# Editing a nanobody against kynurenine formamidase

The target is kynurenine formamidase (BNA7) from Scheffersomyces stipitis.

Target sequence: MSEKIVFYGKEQLQRIRIFNYSESNDKTLIVLHGGGWRDPRNSYNDFEDMANYILEEKKATNINIIGIDYRLSPFIKHPVHLIDVLTAFRYILENYKTGQLSIVGHSVGATLLLEILNYVEIIQTGLEQLETSEPSIEELQTLFDFISKNLTFKTMYFLDGIYDVRALLEEYPSYDFFVKSAFVSTVAIEEASQLSWKQHNEAFKIAVDKYEILHSLEDELLSLNQPKLFAKYLQDRKIECSFRTGNWGEHEQVYRSQAVSEHVLQNM

Starting nanobody, numbered sequentially along the chain: EVQLVESGGGLVQPGGSLRLSCAASGFTFSEYYMSWVRQAPGKGLEWVAVINSDGSKTDYVDSVKGRFTISRDNAKKSLYLQMNSLRAEDTAVYYCARYGSWKLRSWFDSRGQGTLVTVSS

This is the structural model for those sequences.
């Protein structure tokens, strides 16, 4: 596996790791870490064991693996994490032939995947609440135009995710410290949650062929309430999804599980 | 084992200044964000300031913005808090803290024993 690092922006965390790449590969797996929007100990390297399983143990020969880092709170606030992820995708798609794209998001990484599905309103509303001049309206529109034309996914894997922040805080009130660190206000938290769960007849902004929800029964930080809420949300929208559980270790062990890596490999 | 040792506290008059220091050992200091937190008499812990791994980014609670400056010296494995224009409300035990994982339900995962700052006429 490669340790190649490429920057998609000027900040240290606006970077990707190329675990491997060949333009002849017709599939690419993107991996997106969690860490409560704030934990610098979480990075694209969380997925080293998954990449090693796929590339070195199973010797898969037709798959690229690329990991995304993004800027962290408290130094930046929602929606800047999501803007970074979309900027990383533009960089990847401009500079690499990816073939069919799939993505794994862990914890807050799964939150960001959910937000990608309605990214325009989420980003616009979030930026209205920040006192910032960047990105400009023109830069943002250019990014949105690119993403709308070019980004589709074969499979989204939502791994031990956070989906409904309001329900999370109701179940675990002590988690408000990291949630408050990522947003400028309680109003911003409420609006981001409502926009992620917006009910309407329109298709999501991003085409996704398959939704897979994975949750470790041994996760000590997140109960099954979160994935059950997300599964119901998809079912209410008439979107077929797969919901799987297993004994895959604790919250920071689930993405290191060979069983999880095998599920990802077999279904991408 | 993580060890954080604070120093530099004391009695100071309102409007005065103090500089707190923290010596870190038992971990790779330059890889961690660091914080100052404080506990006023009879109150809970309050986050005061945070600094990222290389010192290029800082943030502060509103009540100390413009008066306090967090800094670090990675070569000396040391964290600092320069406190100017001190007020009675700044009276607290100040703790050097390693920036906490969200998994520990706290702003920090390790802290020192603290150093007392008393601001009084």
């Amino acid at each position: 596996m490669s340790e190649k690092i490429v920057f998609y922006g000027k900040e240290q965390l606006q970077r990707i790791r190329i675990f491997n790449y060949s333009e002849s590969n017709d599939k690419t797996l993107i991996v997106l870490h969690g860490g409560g929007w704030r934990d610098p100990r979480n990075s694209y390297n969380d997925f080293e064991d998954m990449a090693n399983y796929i590339l070195e143990e199973k010797k898969a020969t037709n798959i690229n693996i690329i990991g995304i880092d993004y800027r962290l709170s408290p130094f930046i606030k929602h929606p800047v994490h999501l803007i970074d992820v979309l900027t990383a995708f533009r960089y990847i798609l401009e500079n690499y032939k990816t073939g069919q794209l799939s993505i794994v998001g862990h914890s807050v990484g799964a939150t960001l995947l959910l937000e990608i599905l309605n990214y325009v309103e989420i980003i616009q509303t979030g930026l209205e609440q920040l006192e910032t001049s960047e990105p400009s309206i023109e830069e943002l529109q250019t990014l949105f135009d690119f993403i709308s034309k070019n980004l589709t996914f074969k499979t989204m894997y939502f791994l031990d995710g956070i989906y409904d922040v309001r329900a999370l805080l109701e179940e675990y009130p002590s988690y408000d410290f990291f949630v408050k660190s990522a947003f400028v206000s309680t109003v911003a938290i409420e609006e981001a949650s409502q926009l992620s769960w917006k009910q309407h007849n329109e298709a999501f902004k991003i085409a996704v062929d398959k939704y897979e929800i994975l949750h470790s029964l041994e996760d000590e930080l997140l109960s099954l309430n979160q994935p059950k809420l997300f599964a119901k949300y998809l079912q209410d929208r008439k979107i077929e999804c797969s919901f799987r559980t297993g004994n895959w270790g604790e919250h920071e062990q689930v993405y290191r599980s060979q069983a999880v890596s095998e599920h990802v490999l077999q279904n991408m | 084992e993580v060890q954080l040792v604070e120093s530099g506290g004391g009695l100071v008059q309102p409007g005065g200044s103090l500089r707190l220091s923290c010596a870190a050992s038992g971990f790779t200091f330059s890889e961690y964000y660091m914080s100052w937190v404080r506990q006023a008499p009879g109150k809970g812990l309050e986050w005061v300031a945070v600094i990222n791994s290389d010192g290029s980014k800082t943030d502060y609670v509103d009540s100390v913005k413009g008066r306090f400056t967090i800094s670090r010296d990675n070569a000396k494995k040391s964290l600092y808090l320069q406190m100017n224009s001190l007020r009675a409300e700044d009276t607290a035990v100040y703790y050097c803290a390693r920036y906490g994982s969200w998994k520990l339900r706290s702003w920090f995962d390790s802290r020192g024993q603290g150093t007392l700052v008393t601001v009084s006429s």

All structures and outcomes here are computed predictions, and none has been tested experimentally.

## Trial 1: N52V and R105Y

Are N52V and R105Y likely to harm binding? Yes, the predicted loss is large.

In the binder's CDR2, Val52 rests against target Phe75, as asparagine does in the starting design. In CDR3, Tyr105 keeps arginine's contact with target Tyr175 and adds Ser174, while binder Trp107 gains target Ser181. These extra contacts do not explain the loss, and neither edit can be blamed alone. The starting design remains the parent, the best design so far, on which each trial builds.

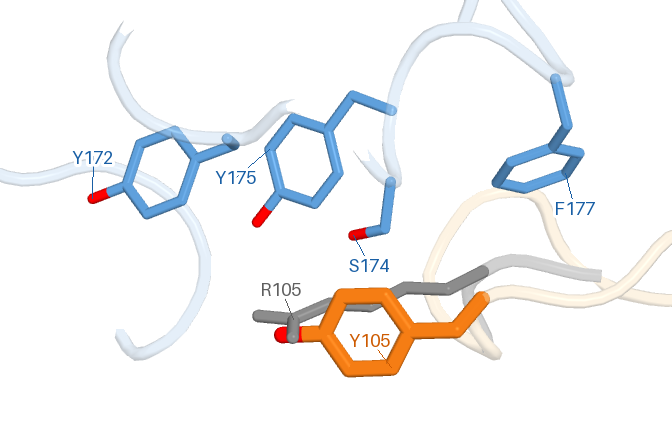
R105Y is shown with the old side chain in gray, the new one in orange, and target Tyr172, Ser174, Tyr175 and Phe177 in blue. Each close-up shows one of several predicted models, with close polar atoms joined by dashes; the text follows the consensus of the predictions, so the two can differ.

## Trial 2: V50L and L104T

If we swap in V50L and L104T, does the binder hold onto the target any differently? Not really; its predicted hold is about the same.

The longer Leu50 in CDR2 reaches target Pro74 as well as Phe75, suggesting that this nonpolar patch has room for a little more bulk. Position 104 in CDR3 makes no lasting contact as either leucine or threonine. Neither edit is kept.

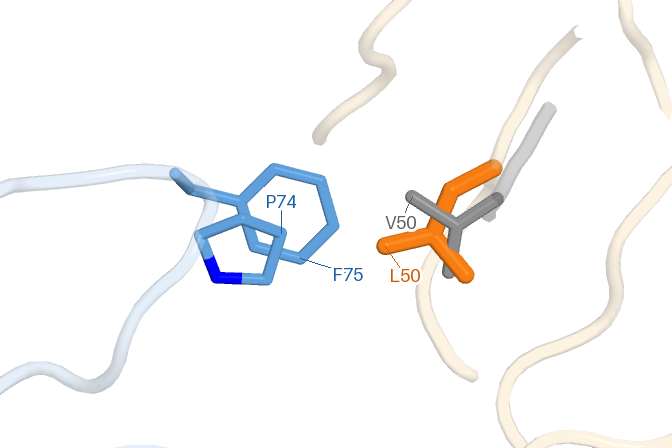
V50L is shown beside target Pro74 and Phe75.

## Trial 3: D109W

Assume D109W is introduced. Is binding predicted to drop? Yes, and sharply.

In the parent, Asp109 of CDR3 forms a salt bridge with target Arg41. With tryptophan there, the binder can no longer be placed reliably on the target. Losing the negative charge may remove an anchor, or the bulky ring may disturb the loop. Asp109 stays.

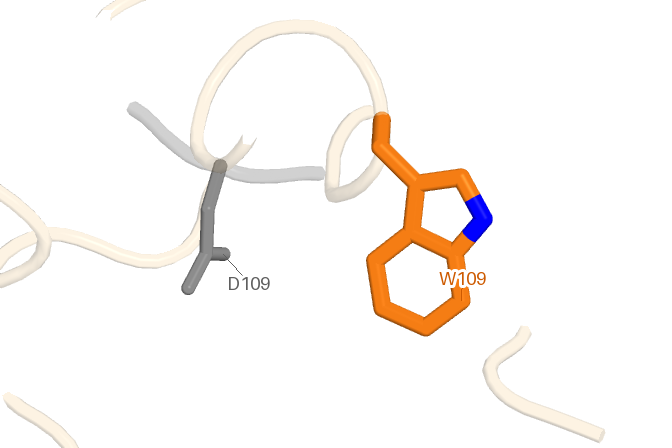
D109W is shown with the old binder laid onto the new pose and no target residue close enough to draw.

## Trial 4: S101D and L104E

Are S101D and L104E likely to hurt binding? Yes, this CDR3 pair is predicted to be harmful.

The parent's Ser101 hydrogen-bonds to target Asp39. Asp101 gains a salt bridge with target Arg38, but puts a negative charge beside Asp39. Glu104 pairs with target Arg41, where leucine has no steady partner. Meanwhile, binder Tyr99 loses its backbone hydrogen bond to Arg41, and binder Trp102 loses touch with target Gly35.

Repulsion from Asp39 plausibly outweighs the new salt bridges, though the edits are not tested separately. The parent is unchanged.

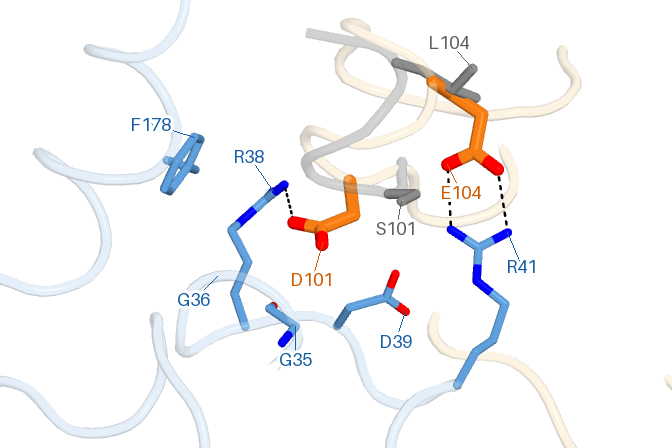
S101D and L104E are shown among target residues including Arg38, Asp39 and Arg41.

## Trial 5: L104E and S110Y

With L104E and S110Y swapped in, does the binder's hold change? Yes, it is predicted to hold on far better.

Neither CDR3 position has a steady target contact before or after, so Glu104 lacks its salt bridge from trial 4. Binder Tyr99 again loses its backbone hydrogen bond to target Arg41. The contacts leave the gain unexplained, although an effect on loop shape is possible. Both edits enter the new parent.

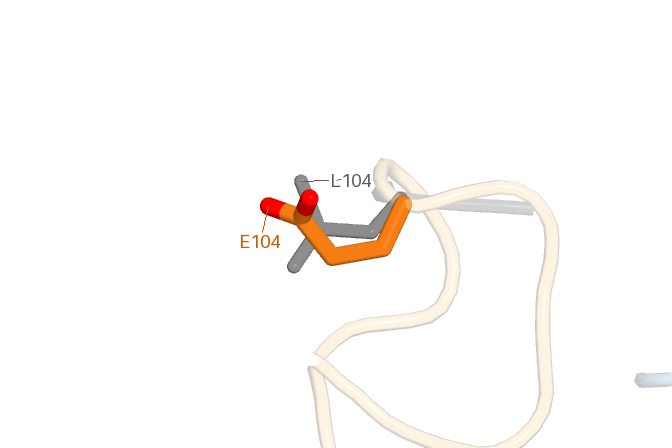
L104E is shown with no target residue near enough to draw.

## Trial 6: S35T, S56E and S106T

Suppose we introduce S35T, S56E and S106T. Is binding predicted to drop? No, it is predicted to rise.

Binder positions 35 in CDR1 and 56 in CDR2 have no lasting target contact in either form. In CDR3, Ser106 grazes target Arg38 and Phe177, whereas Thr106 grazes only Phe177.

The new contacts appear elsewhere. Binder Asp59 meets target Pro74, binder Trp102 reaches target Leu222, and binder Arg105 hydrogen-bonds to the backbone of target Glu220. The edits may help neighboring residues settle into place, and all three are carried forward.

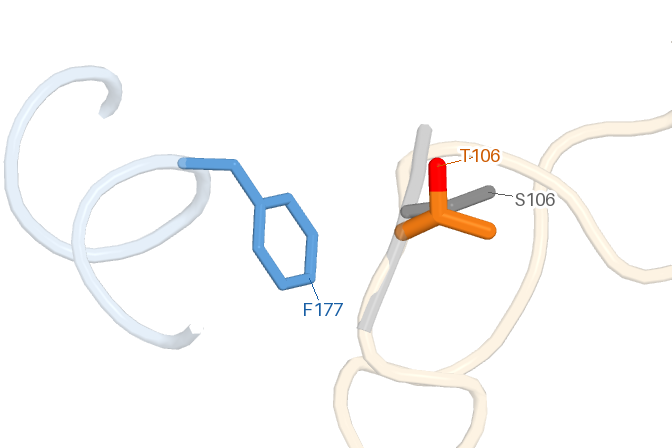
S106T is shown beside target Phe177.

## Trial 7: V50F, R105L and W107V

Are V50F, R105L and W107V likely to damage binding? Yes, they are predicted to be very harmful.

All three replace interface residues. In the parent, Val50 lies against target Pro74 and Phe75, and Arg105 contacts target Tyr175 and Glu220. Binder Trp107 leans on target Phe177 and makes a backbone hydrogen bond to Arg38.

The variant's placement is too uncertain to read contacts from. Phenylalanine might crowd its patch, leucine cannot make arginine's hydrogen bond, and valine offers Phe177 much less surface. Any of these could contribute, and none is kept.

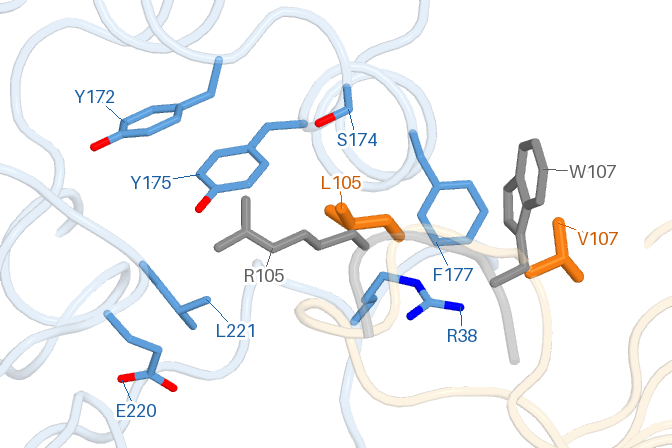
R105L and W107V are shown with target residues including Arg38, Tyr175, Phe177 and Glu220.

## Trial 8: S30D, T35S and S53Q

If we swap in S30D, T35S and S53Q, does the binder hold on any differently? Not really; the prediction is much as before.

Binder positions 30 and 35 in CDR1 remain without steady contacts. In CDR2, Gln53 reaches farther than serine and just brushes target Pro40, while binder Trp107 loses its backbone hydrogen bond to target Arg38. These changes may be minor or may cancel out. The parent stays.

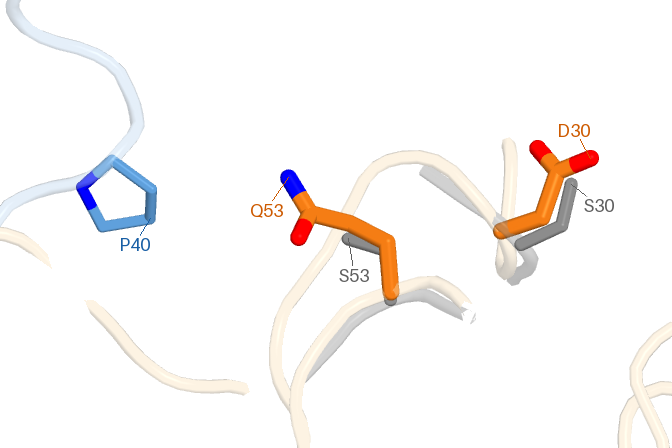
S53Q and S30D are shown with target Pro40.

## Trial 9: V50T and S53Q

Assume V50T and S53Q are made together. Is binding predicted to fall? No, it is predicted to stay roughly level.

Threonine has nearly the shape of valine, which may be why binder position 50 still fits against target Pro74 and Phe75. Gln53 again skims target Pro40. The binder's framework Trp47 gains contact with Pro74, but its Lys103 approaches the like-charged target Arg41, and its Arg105 loses the bond to target Glu220. Neither edit is adopted here.

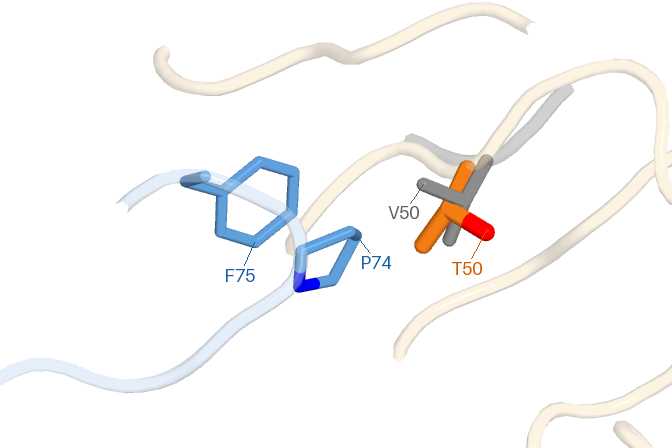
V50T is shown next to target Pro74 and Phe75.

## Trial 10: Y99W and R105K

Are Y99W and R105K likely to harm binding? No, together they are predicted to be about neutral.

In CDR3, Trp99 preserves tyrosine's packing against target Arg38 and Pro40 and adds Pro74, with its hydrogen bond now going to the Arg38 backbone. Lys105 stays against target Tyr175 but lacks arginine's bond to Glu220. Binder Trp47 also meets Pro74. Keeping an aromatic ring and a long, positively charged side chain seems sufficient, but the parent is retained.

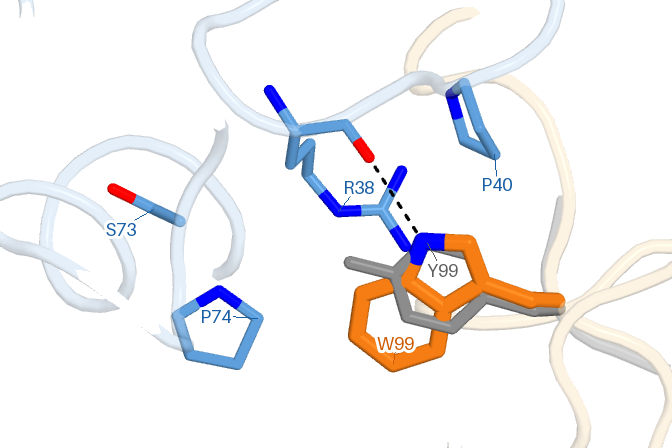
Y99W is shown with target Arg38, Pro40, Ser73 and Pro74.

## Trial 11: S30D, S53Q and R98T

Suppose S30D, S53Q and R98T are introduced. Is binding predicted to drop? Yes, by a wide margin.

Binder positions 30 and 98 have no steady target contact before or after, and Gln53 only grazes target Pro40. Yet binder Trp102 and Trp107 lose their backbone hydrogen bonds to target Asp39 and Arg38, respectively.

Because S30D and S53Q are tolerated in trial 8, suspicion falls on R98T, although it is not tested alone. Arg98 may support CDR3 from the loop's base. All three edits are discarded.

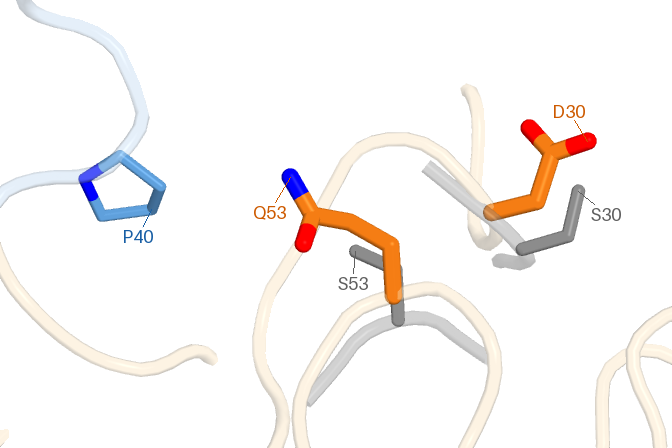
S53Q and S30D appear with target Pro40.

## Trial 12: S30D, V50T and D59E

Does swapping in S30D, V50T and D59E alter the binder's hold? Yes, it is predicted to hold on better.

Thr50 and Glu59 in CDR2 both sit against target Pro74 and Phe75, like the residues they replace, and binder Trp47 joins them at Pro74. Position 30 still has no lasting contact.

S30D and V50T have each appeared in neutral combinations, which hints that the longer Glu59 matters, perhaps by fitting better beside Thr50. The gain belongs to the set, however, and all three edits pass into the new parent.

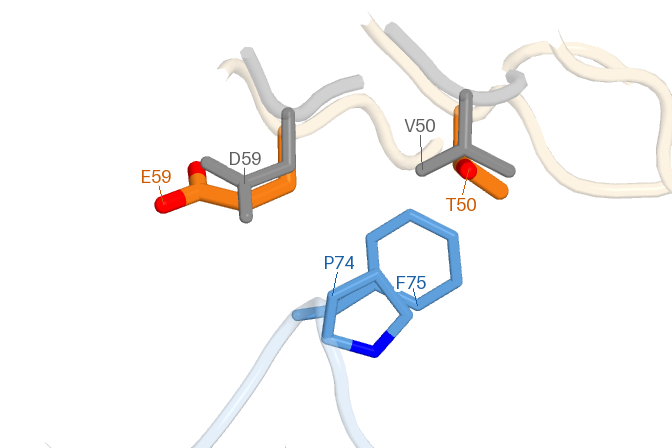
D59E and V50T are shown beside target Pro74 and Phe75.

## Trial 13: S53Q

Is S53Q alone likely to be harmful? No, its predicted effect on binding is about neutral.

The parent's Ser53 has no steady partner, and glutamine makes only glancing contact with target Pro40. So light a touch apparently adds little, and the parent keeps serine.

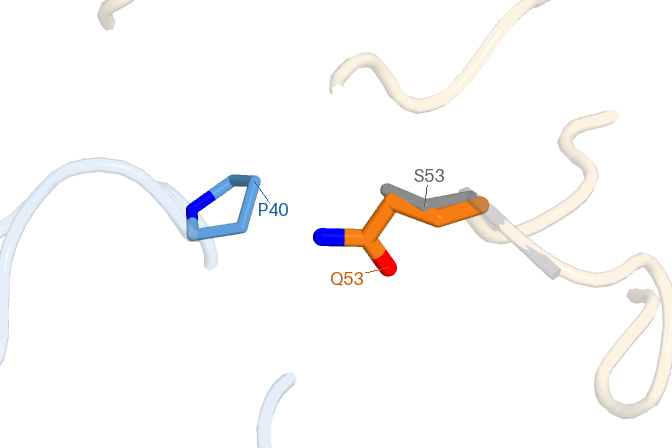
S53Q is shown near target Pro40.

## Trial 14: T50I, S53Q and E59D

Assume we make T50I, S53Q and E59D. Is binding predicted to drop? Yes, it is predicted to weaken.

Ile50 and Asp59 still contact target Pro74 and Phe75, Gln53 brushes target Pro40, and binder Glu31 gains a salt bridge with target Arg41. However, binder Trp47 leaves Pro74, and binder Tyr99 and Trp107 lose backbone-mediated hydrogen bonds with target Arg38.

Since S53Q alone is neutral, the cause probably lies at position 50, position 59 or both, perhaps through a shift in how the binder sits. The parent stands.

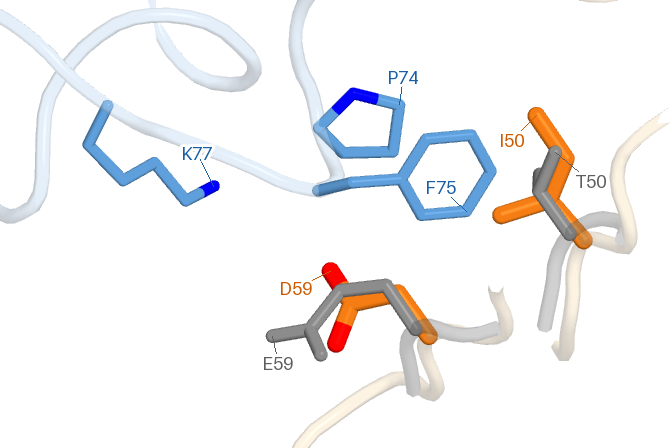
E59D and T50I are shown with target Pro74, Phe75 and Lys77.

## What the predictions favor

The best design comes from trial 12 and carries S30D, S35T, V50T, S56E, D59E, L104E, S106T and S110Y. It is predicted to bind far better than the starting nanobody, and its interface is modelled with confidence.

Final sequence: EVQLVESGGGLVQPGGSLRLSCAASGFTFDEYYMTWVRQAPGKGLEWVATINSDGEKTEYVDSVKGRFTISRDNAKKSLYLQMNSLRAEDTAVYYCARYGSWKERTWFDYRGQGTLVTVSS

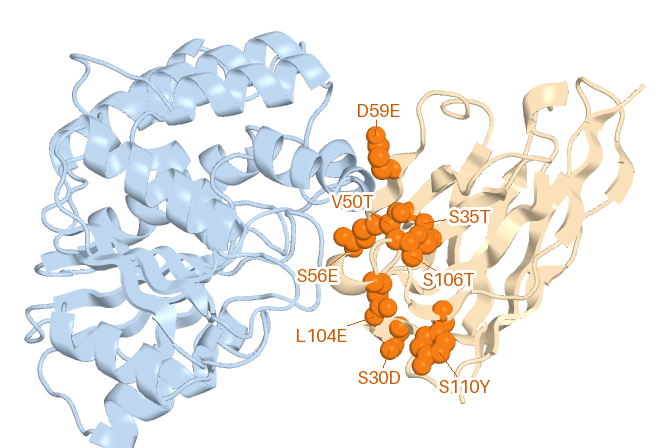
The whole final complex is shown with the target in pale blue, the binder in pale orange, and side chains that differ from the start as orange spheres.

The predictions favor an aromatic CDR3. Binder Trp102, never edited, nestles among target Gly35, Gly36, Tyr175, Phe178, Leu221, Leu222 and His251. Binder Trp107 covers target Phe177, and tyrosine or tryptophan at 99 lies along target Arg38 and Pro40. Around these rings, the favored binder has a small, neutral hydrogen-bonding residue at 101 facing target Asp39, a long basic one at 105 against target Tyr175, and aspartate at 109.

Target Pro74 and Phe75 form a second patch, surrounded by binder Tyr33, Trp47, Asn52, Lys57 and positions 50 and 59. Compact threonine at 50 with glutamate at 59 fares best here, and Lys57 also pairs with target Glu11.

Residues without steady contacts count too: the predictions favor keeping Arg98 and pairing Glu104 with Tyr110. They disfavor tryptophan at 109 and, judging from combined edits, an acid beside target Asp39, a small residue at 107, and changes that cost CDR3 its backbone hydrogen bonds to the target's Arg38 and Asp39 together.